# Fitting a minibinder to Ribonuclease 3

The target is Ribonuclease 3 from Granulicatella, a member of an enzyme family that cuts double-stranded RNA. The site is a helical surface with hydrophobic, polar and charged side chains, and the binder is a helical protein of 80 residues.

Target sequence: MYSIEQFKEKIAKEFQIQFKNENYLKEALTHSSYANEHKDCKGIYNERIEFLGDAVLELFISNWLYRQMPTKKEGELTKLRAQIVCEESLSTLAKECELDKYLLLGKGERASKGHENPAVLCDVFEAFVGAIYLDQGFEGASQFLTQVIISKIKDGRFTLVGDFKTELQEYFQRNGNVNIRYELLKEEGPSHARYYTVQVHVNDKGYEIGEGKTKKAAEQLSARRTLEKLNVIS

Starting binder: GRRMVERRRLIVAIAVQEAQKIFDENPEPTPEHLSLAAALLALANEFLRHLRESGDFDDELAGYADQVAELEAAVREAKQ

All structures and outcomes here are predictions, with no measurements behind them. Each trial mutates the reference, the best design so far, and only improvements are carried forward.

## Trial 1: L40F

Binder L40, in helix 2, rests against target L59. Is predicted binding diminished in the L40F variant?

Prediction: No; it is enhanced, and L40F joins the reference. F40 keeps target L59 and adds N63 and F138, probably covering more hydrophobic surface. Elsewhere, binder R7 gains target F51, and binder A39 gains target Y66.

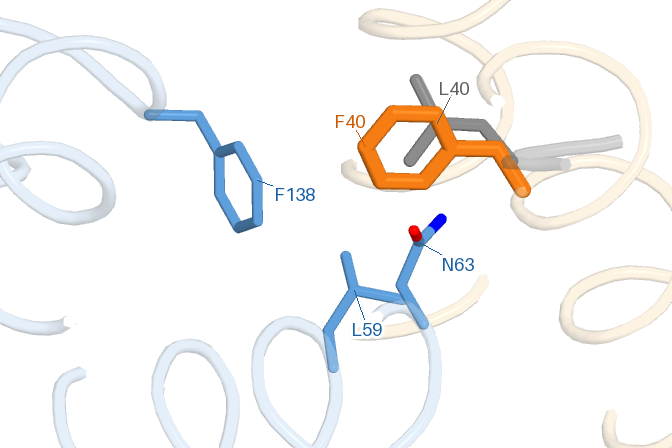
L40F, with the old side chain gray, the new one orange, and target L59, N63 and F138 blue. Each close-up shows one of several predicted models, with close polar atoms joined by dashes; the text goes by what most predictions agree on, which may be fewer bonds.

## Trial 2: E32D

Binder E32, in helix 2, grazes target R67. Where does E32D stand relative to the reference in modelled binding?

Prediction: About level. The shorter D32 brushes target S234 instead, and neither marginal contact seems to matter much.

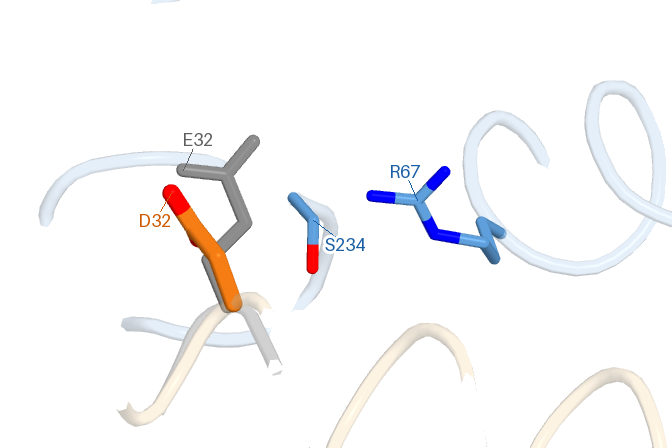
E32D with target R67 and S234.

## Trial 3: A39F

Binder A39, in helix 2, lies against target Y66 and R67. Does A39F reduce predicted affinity?

Prediction: Yes, greatly, so it is dropped. The variant cannot be placed reliably on the target, leaving its contacts unknown. A phenyl ring may be too large for the space a methyl group occupies.

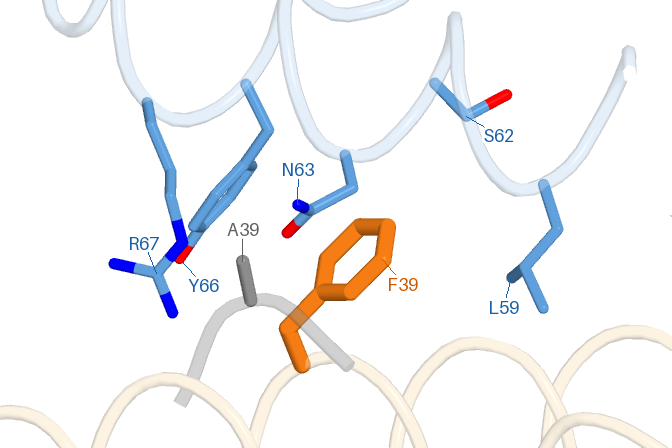
A39F with target L59, S62, N63, Y66 and R67.

## Trial 4: R7K and A39G

Binder R7, in helix 1, touches target F51 and A55 and forms salt bridges with D54 and E58. Binder A39 meets target Y66 and R67. Is predicted binding diminished with R7K and A39G together?

Prediction: No; it is enhanced, and both are kept. K7 preserves the arginine's contacts and also nestles against both acids, while G39 only skims target N63 and Y66. Lysine may fit better, or glycine may relieve crowding, but neither can be credited alone.

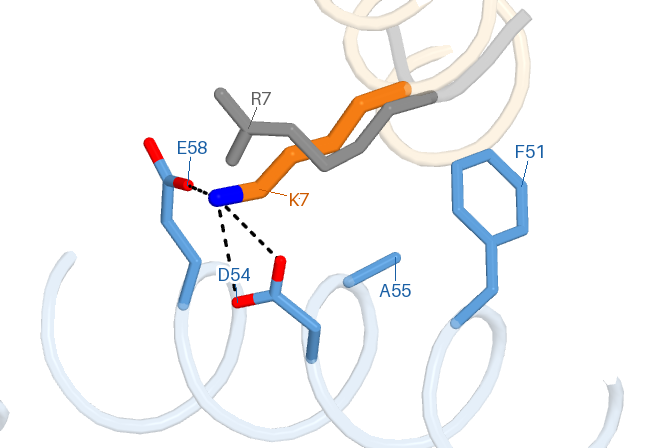
R7K with target F51, D54, A55 and E58.

## Trial 5: K7L

Binder K7 lies along target F51 and A55 and pairs with D54 and E58. Where does K7L stand in modelled binding?

Prediction: Behind the reference, so K7 stays. Leucine still touches target F51, D54 and A55 but loses both salt bridges. Hydrophobic contact apparently cannot replace a positive charge beside these acids.

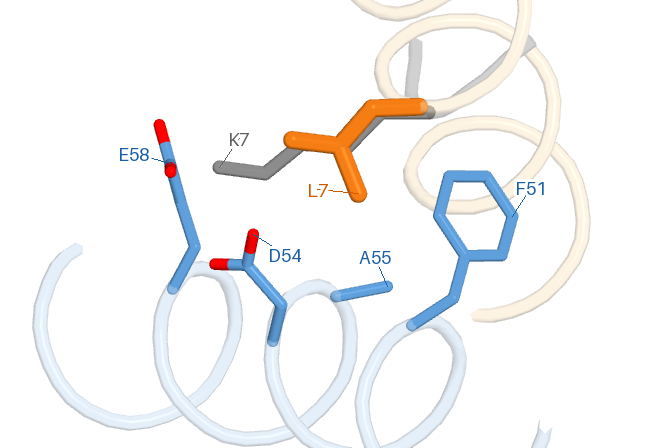
K7L with target F51, D54, A55 and E58.

## Trial 6: E46D

Binder E46, in helix 2, sits against target E74, another negative residue. Does E46D reduce predicted affinity?

Prediction: No, it leaves it about as is. D46 loses the direct contact but remains near target E74, so any repulsion probably persists.

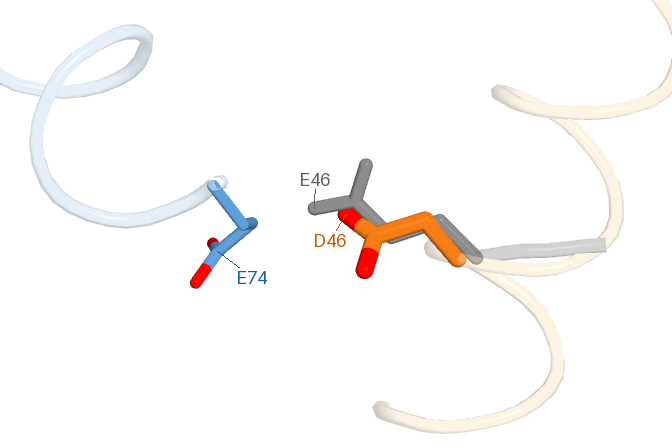
E46D with target E74.

## Trial 7: K21V

Binder K21, in helix 1, has no lasting contact with the target. Is predicted binding diminished in the K21V variant?

Prediction: Yes, diminished, so K21 stays. V21 has no lasting contact either, so contacts do not explain the loss. Valine's poorer helix-forming tendency is one possible cause.

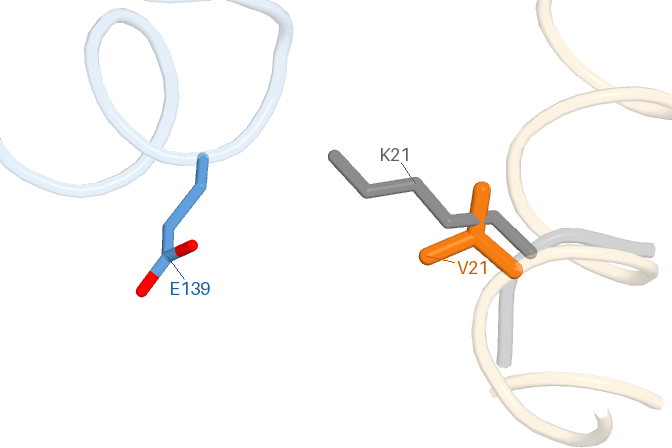
K21V with target E139.

## Trial 8: L43A

Binder L43, in helix 2, presses against target L59, S62 and N63. Where does L43A stand in modelled binding?

Prediction: Far ahead of the reference, which it replaces. A43 only grazes target L59 and S62, but binder E46 gains a salt bridge with target R81, and binder F47 reaches target E58. Binder K7 loses its close packing with target E58, as does binder L36 with target R67. The smaller side chain plausibly lets helix 2 settle into a better position.

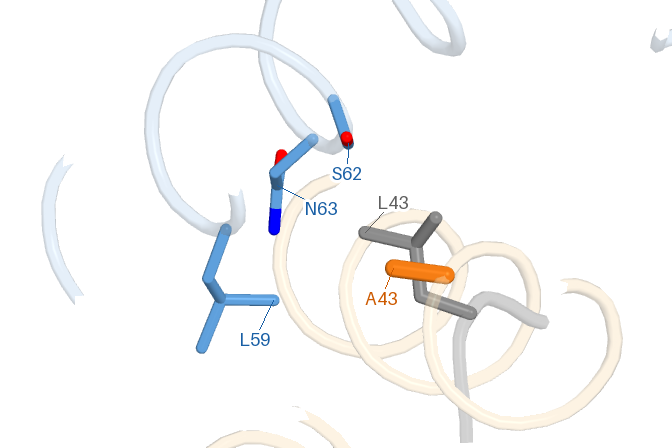
L43A with target L59, S62 and N63.

## Trial 9: E25D

Binder E25, in helix 1, has no consistent target partner. Does E25D reduce predicted affinity?

Prediction: No, it is essentially unchanged. D25 also lacks a partner. Target R67 gains a hydrogen bond with binder S35 and contact with binder L36, to no evident benefit.

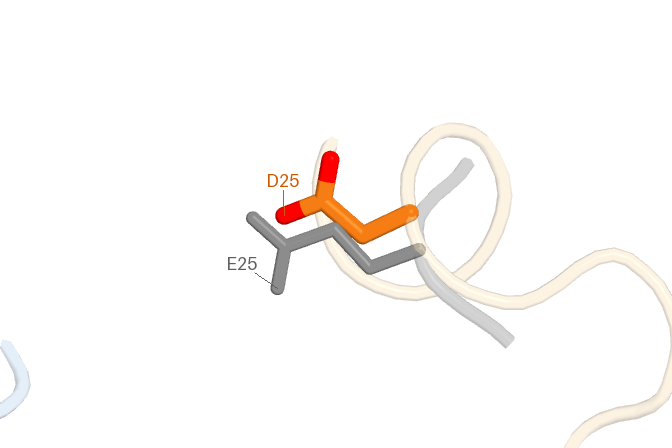
E25D, with no target residue near enough to draw.

## Trial 10: I14L

Binder I14, in helix 1, contacts target L59, Y133 and F138. Is predicted binding diminished in the I14L variant?

Prediction: No, it is about the same. L14 keeps target Y133 and trades the others for A55 and V56, while binder Q17 gains a hydrogen bond to that tyrosine. The two hydrophobic arrangements seem comparable.

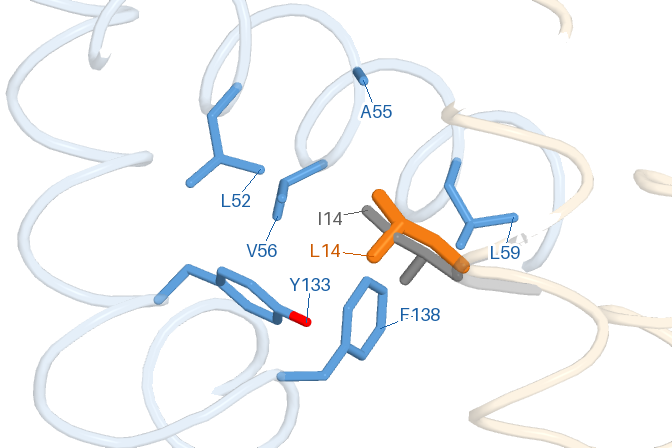
I14L with target L52, A55, V56, L59, Y133 and F138.

## Trial 11: F47Y

Binder F47, in helix 2, leans on target E58. Where does F47Y stand in modelled binding?

Prediction: Roughly level with the reference. Y47 keeps that contact and hydrogen-bonds to target E58 and S62, and binder K7 regains its packing with target E58. The new bonds may only repay the cost of taking polar groups out of water.

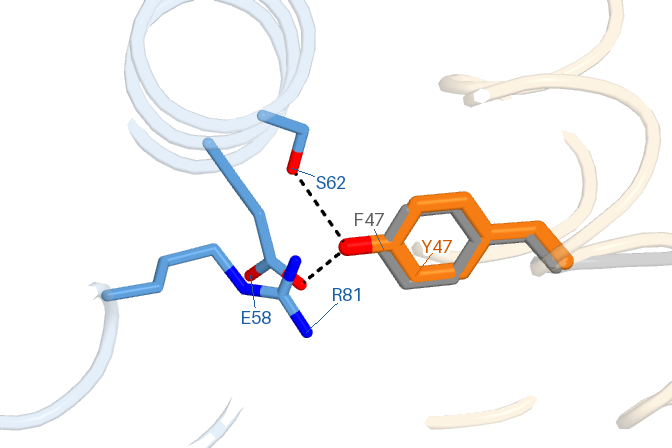
F47Y with target E58, S62 and R81.

## Trial 12: V75I

Binder V75, in helix 3, makes no persistent target contact. Does V75I reduce predicted affinity?

Prediction: No, it stays much the same. I75 makes none either, so its extra carbon probably falls outside the interface.

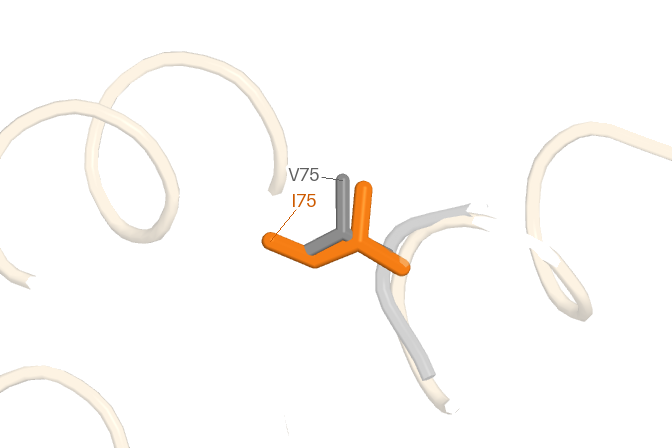
V75I, with no target residue near enough to draw.

## Trial 13: S35M

Binder S35, in helix 2, brushes target R67. Is predicted binding diminished in the S35M variant?

Prediction: No, it is about unchanged. M35 makes only glancing contact with target R67 and V232, likely burying too little surface to help.

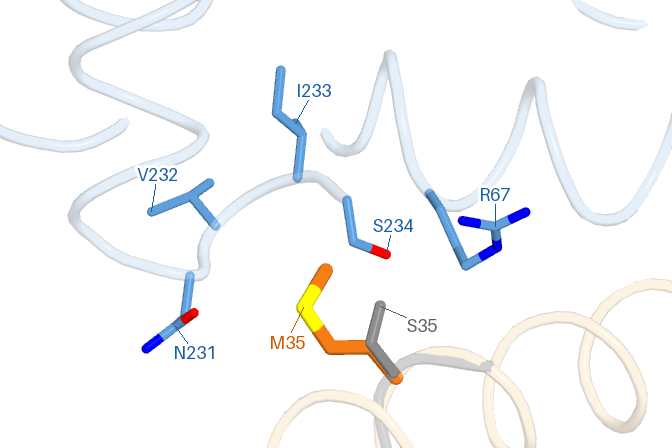
S35M with target R67, N231, V232, I233 and S234.

## Trial 14: A42Y

Binder A42, in helix 2, rests on target Y66. Where does A42Y stand in modelled binding?

Prediction: About level with the reference. Y42 keeps target Y66 and reaches L77. There appears to be room for a ring, but little reward.

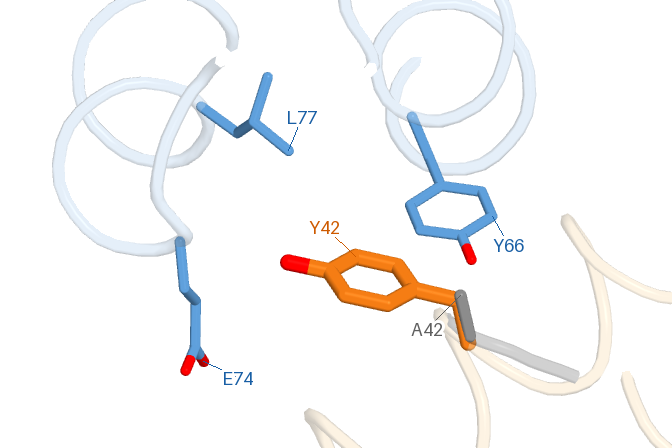
A42Y with target Y66, E74 and L77.

## Trial 15: V16T and A38E

Neither binder V16, in helix 1, nor binder A38, in helix 2, consistently meets the target. Do V16T and A38E together reduce predicted affinity?

Prediction: No, they leave it about as is. T16 finds no partner, and E38 merely skims target Y66. Both positions seem peripheral, though the effects are not separated.

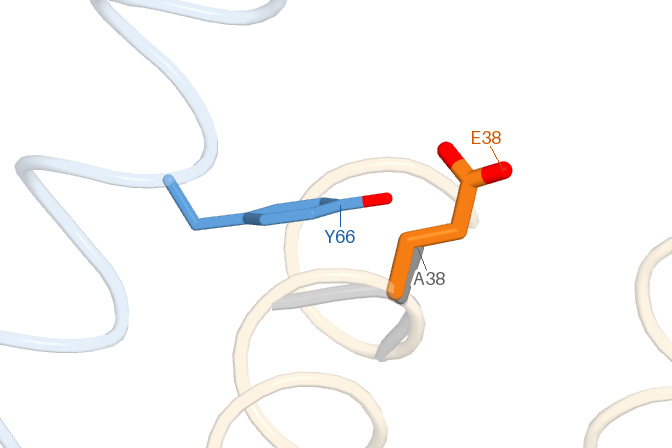
A38E with target Y66.

## Trial 16: A38S

Binder A38 has no regular target contact in the reference. Is predicted binding diminished in the A38S variant?

Prediction: No, it holds about even. Like glutamate, serine just grazes target Y66, again suggesting a position on the rim.

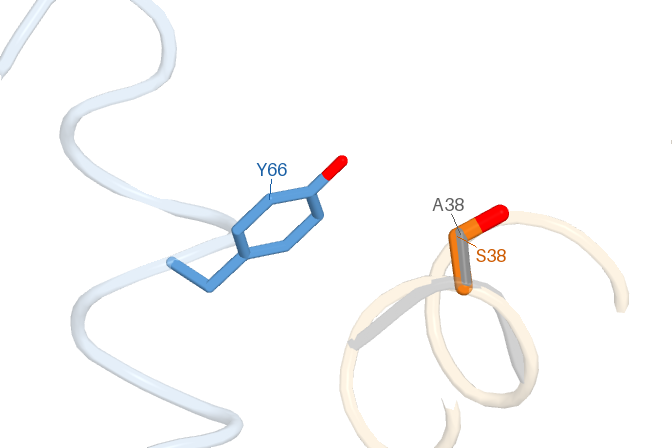
A38S with target Y66.

## Trial 17: A42F

Binder A42 contacts target Y66. Where does A42F stand in modelled binding?

Prediction: Roughly level with the reference. F42 touches target Y66, E74 and L77. As with tyrosine, the added contact seems to contribute little.

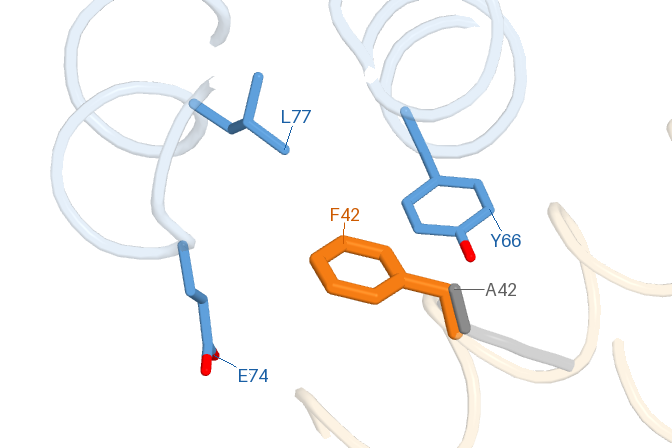
A42F with target Y66, E74 and L77.

## The resulting design

The best design is the reference set in trial 8, carrying R7K, A39G, L40F and L43A. Its predicted binding is far better than that of the start, and its interface is modelled with confidence.

Final binder: GRRMVEKRRLIVAIAVQEAQKIFDENPEPTPEHLSLAAGFLAAANEFLRHLRESGDFDDELAGYADQVAELEAAVREAKQ

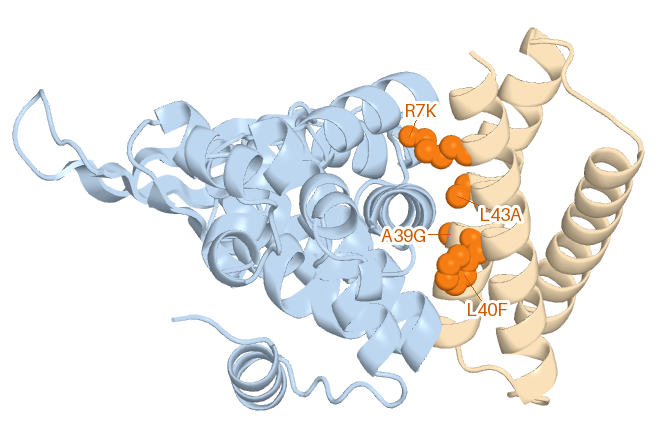
The final complex, with the target pale blue, the binder pale orange and side chains that differ from the start as orange spheres.

## What this target wants

On binder helix 1, the predictions favor a positive side chain at position 7, facing target D54 and E58. Hydrophobic binder residues L10, I11, I14 and A15 cover the patch formed by target F51, L52, A55, L59, Y133 and F138. Of these binder positions only 14 is varied, and leucine serves about as well as isoleucine.

On helix 2, they favor an aromatic ring at binder position 40, against target L59, N63 and F138, with small residues at binder positions 39 and 43. In this arrangement binder E46 pairs with target R81, binder F47 meets target E58, and binder R49 and H50 make polar contacts with target E74.

The predictions argue against bulk at binder positions 39 and 43, losing the charge at 7, and valine at 21. Rings at 42 and extra hydrogen bonds at 47 are tolerated, but these added contacts bring no clear gain in predicted binding.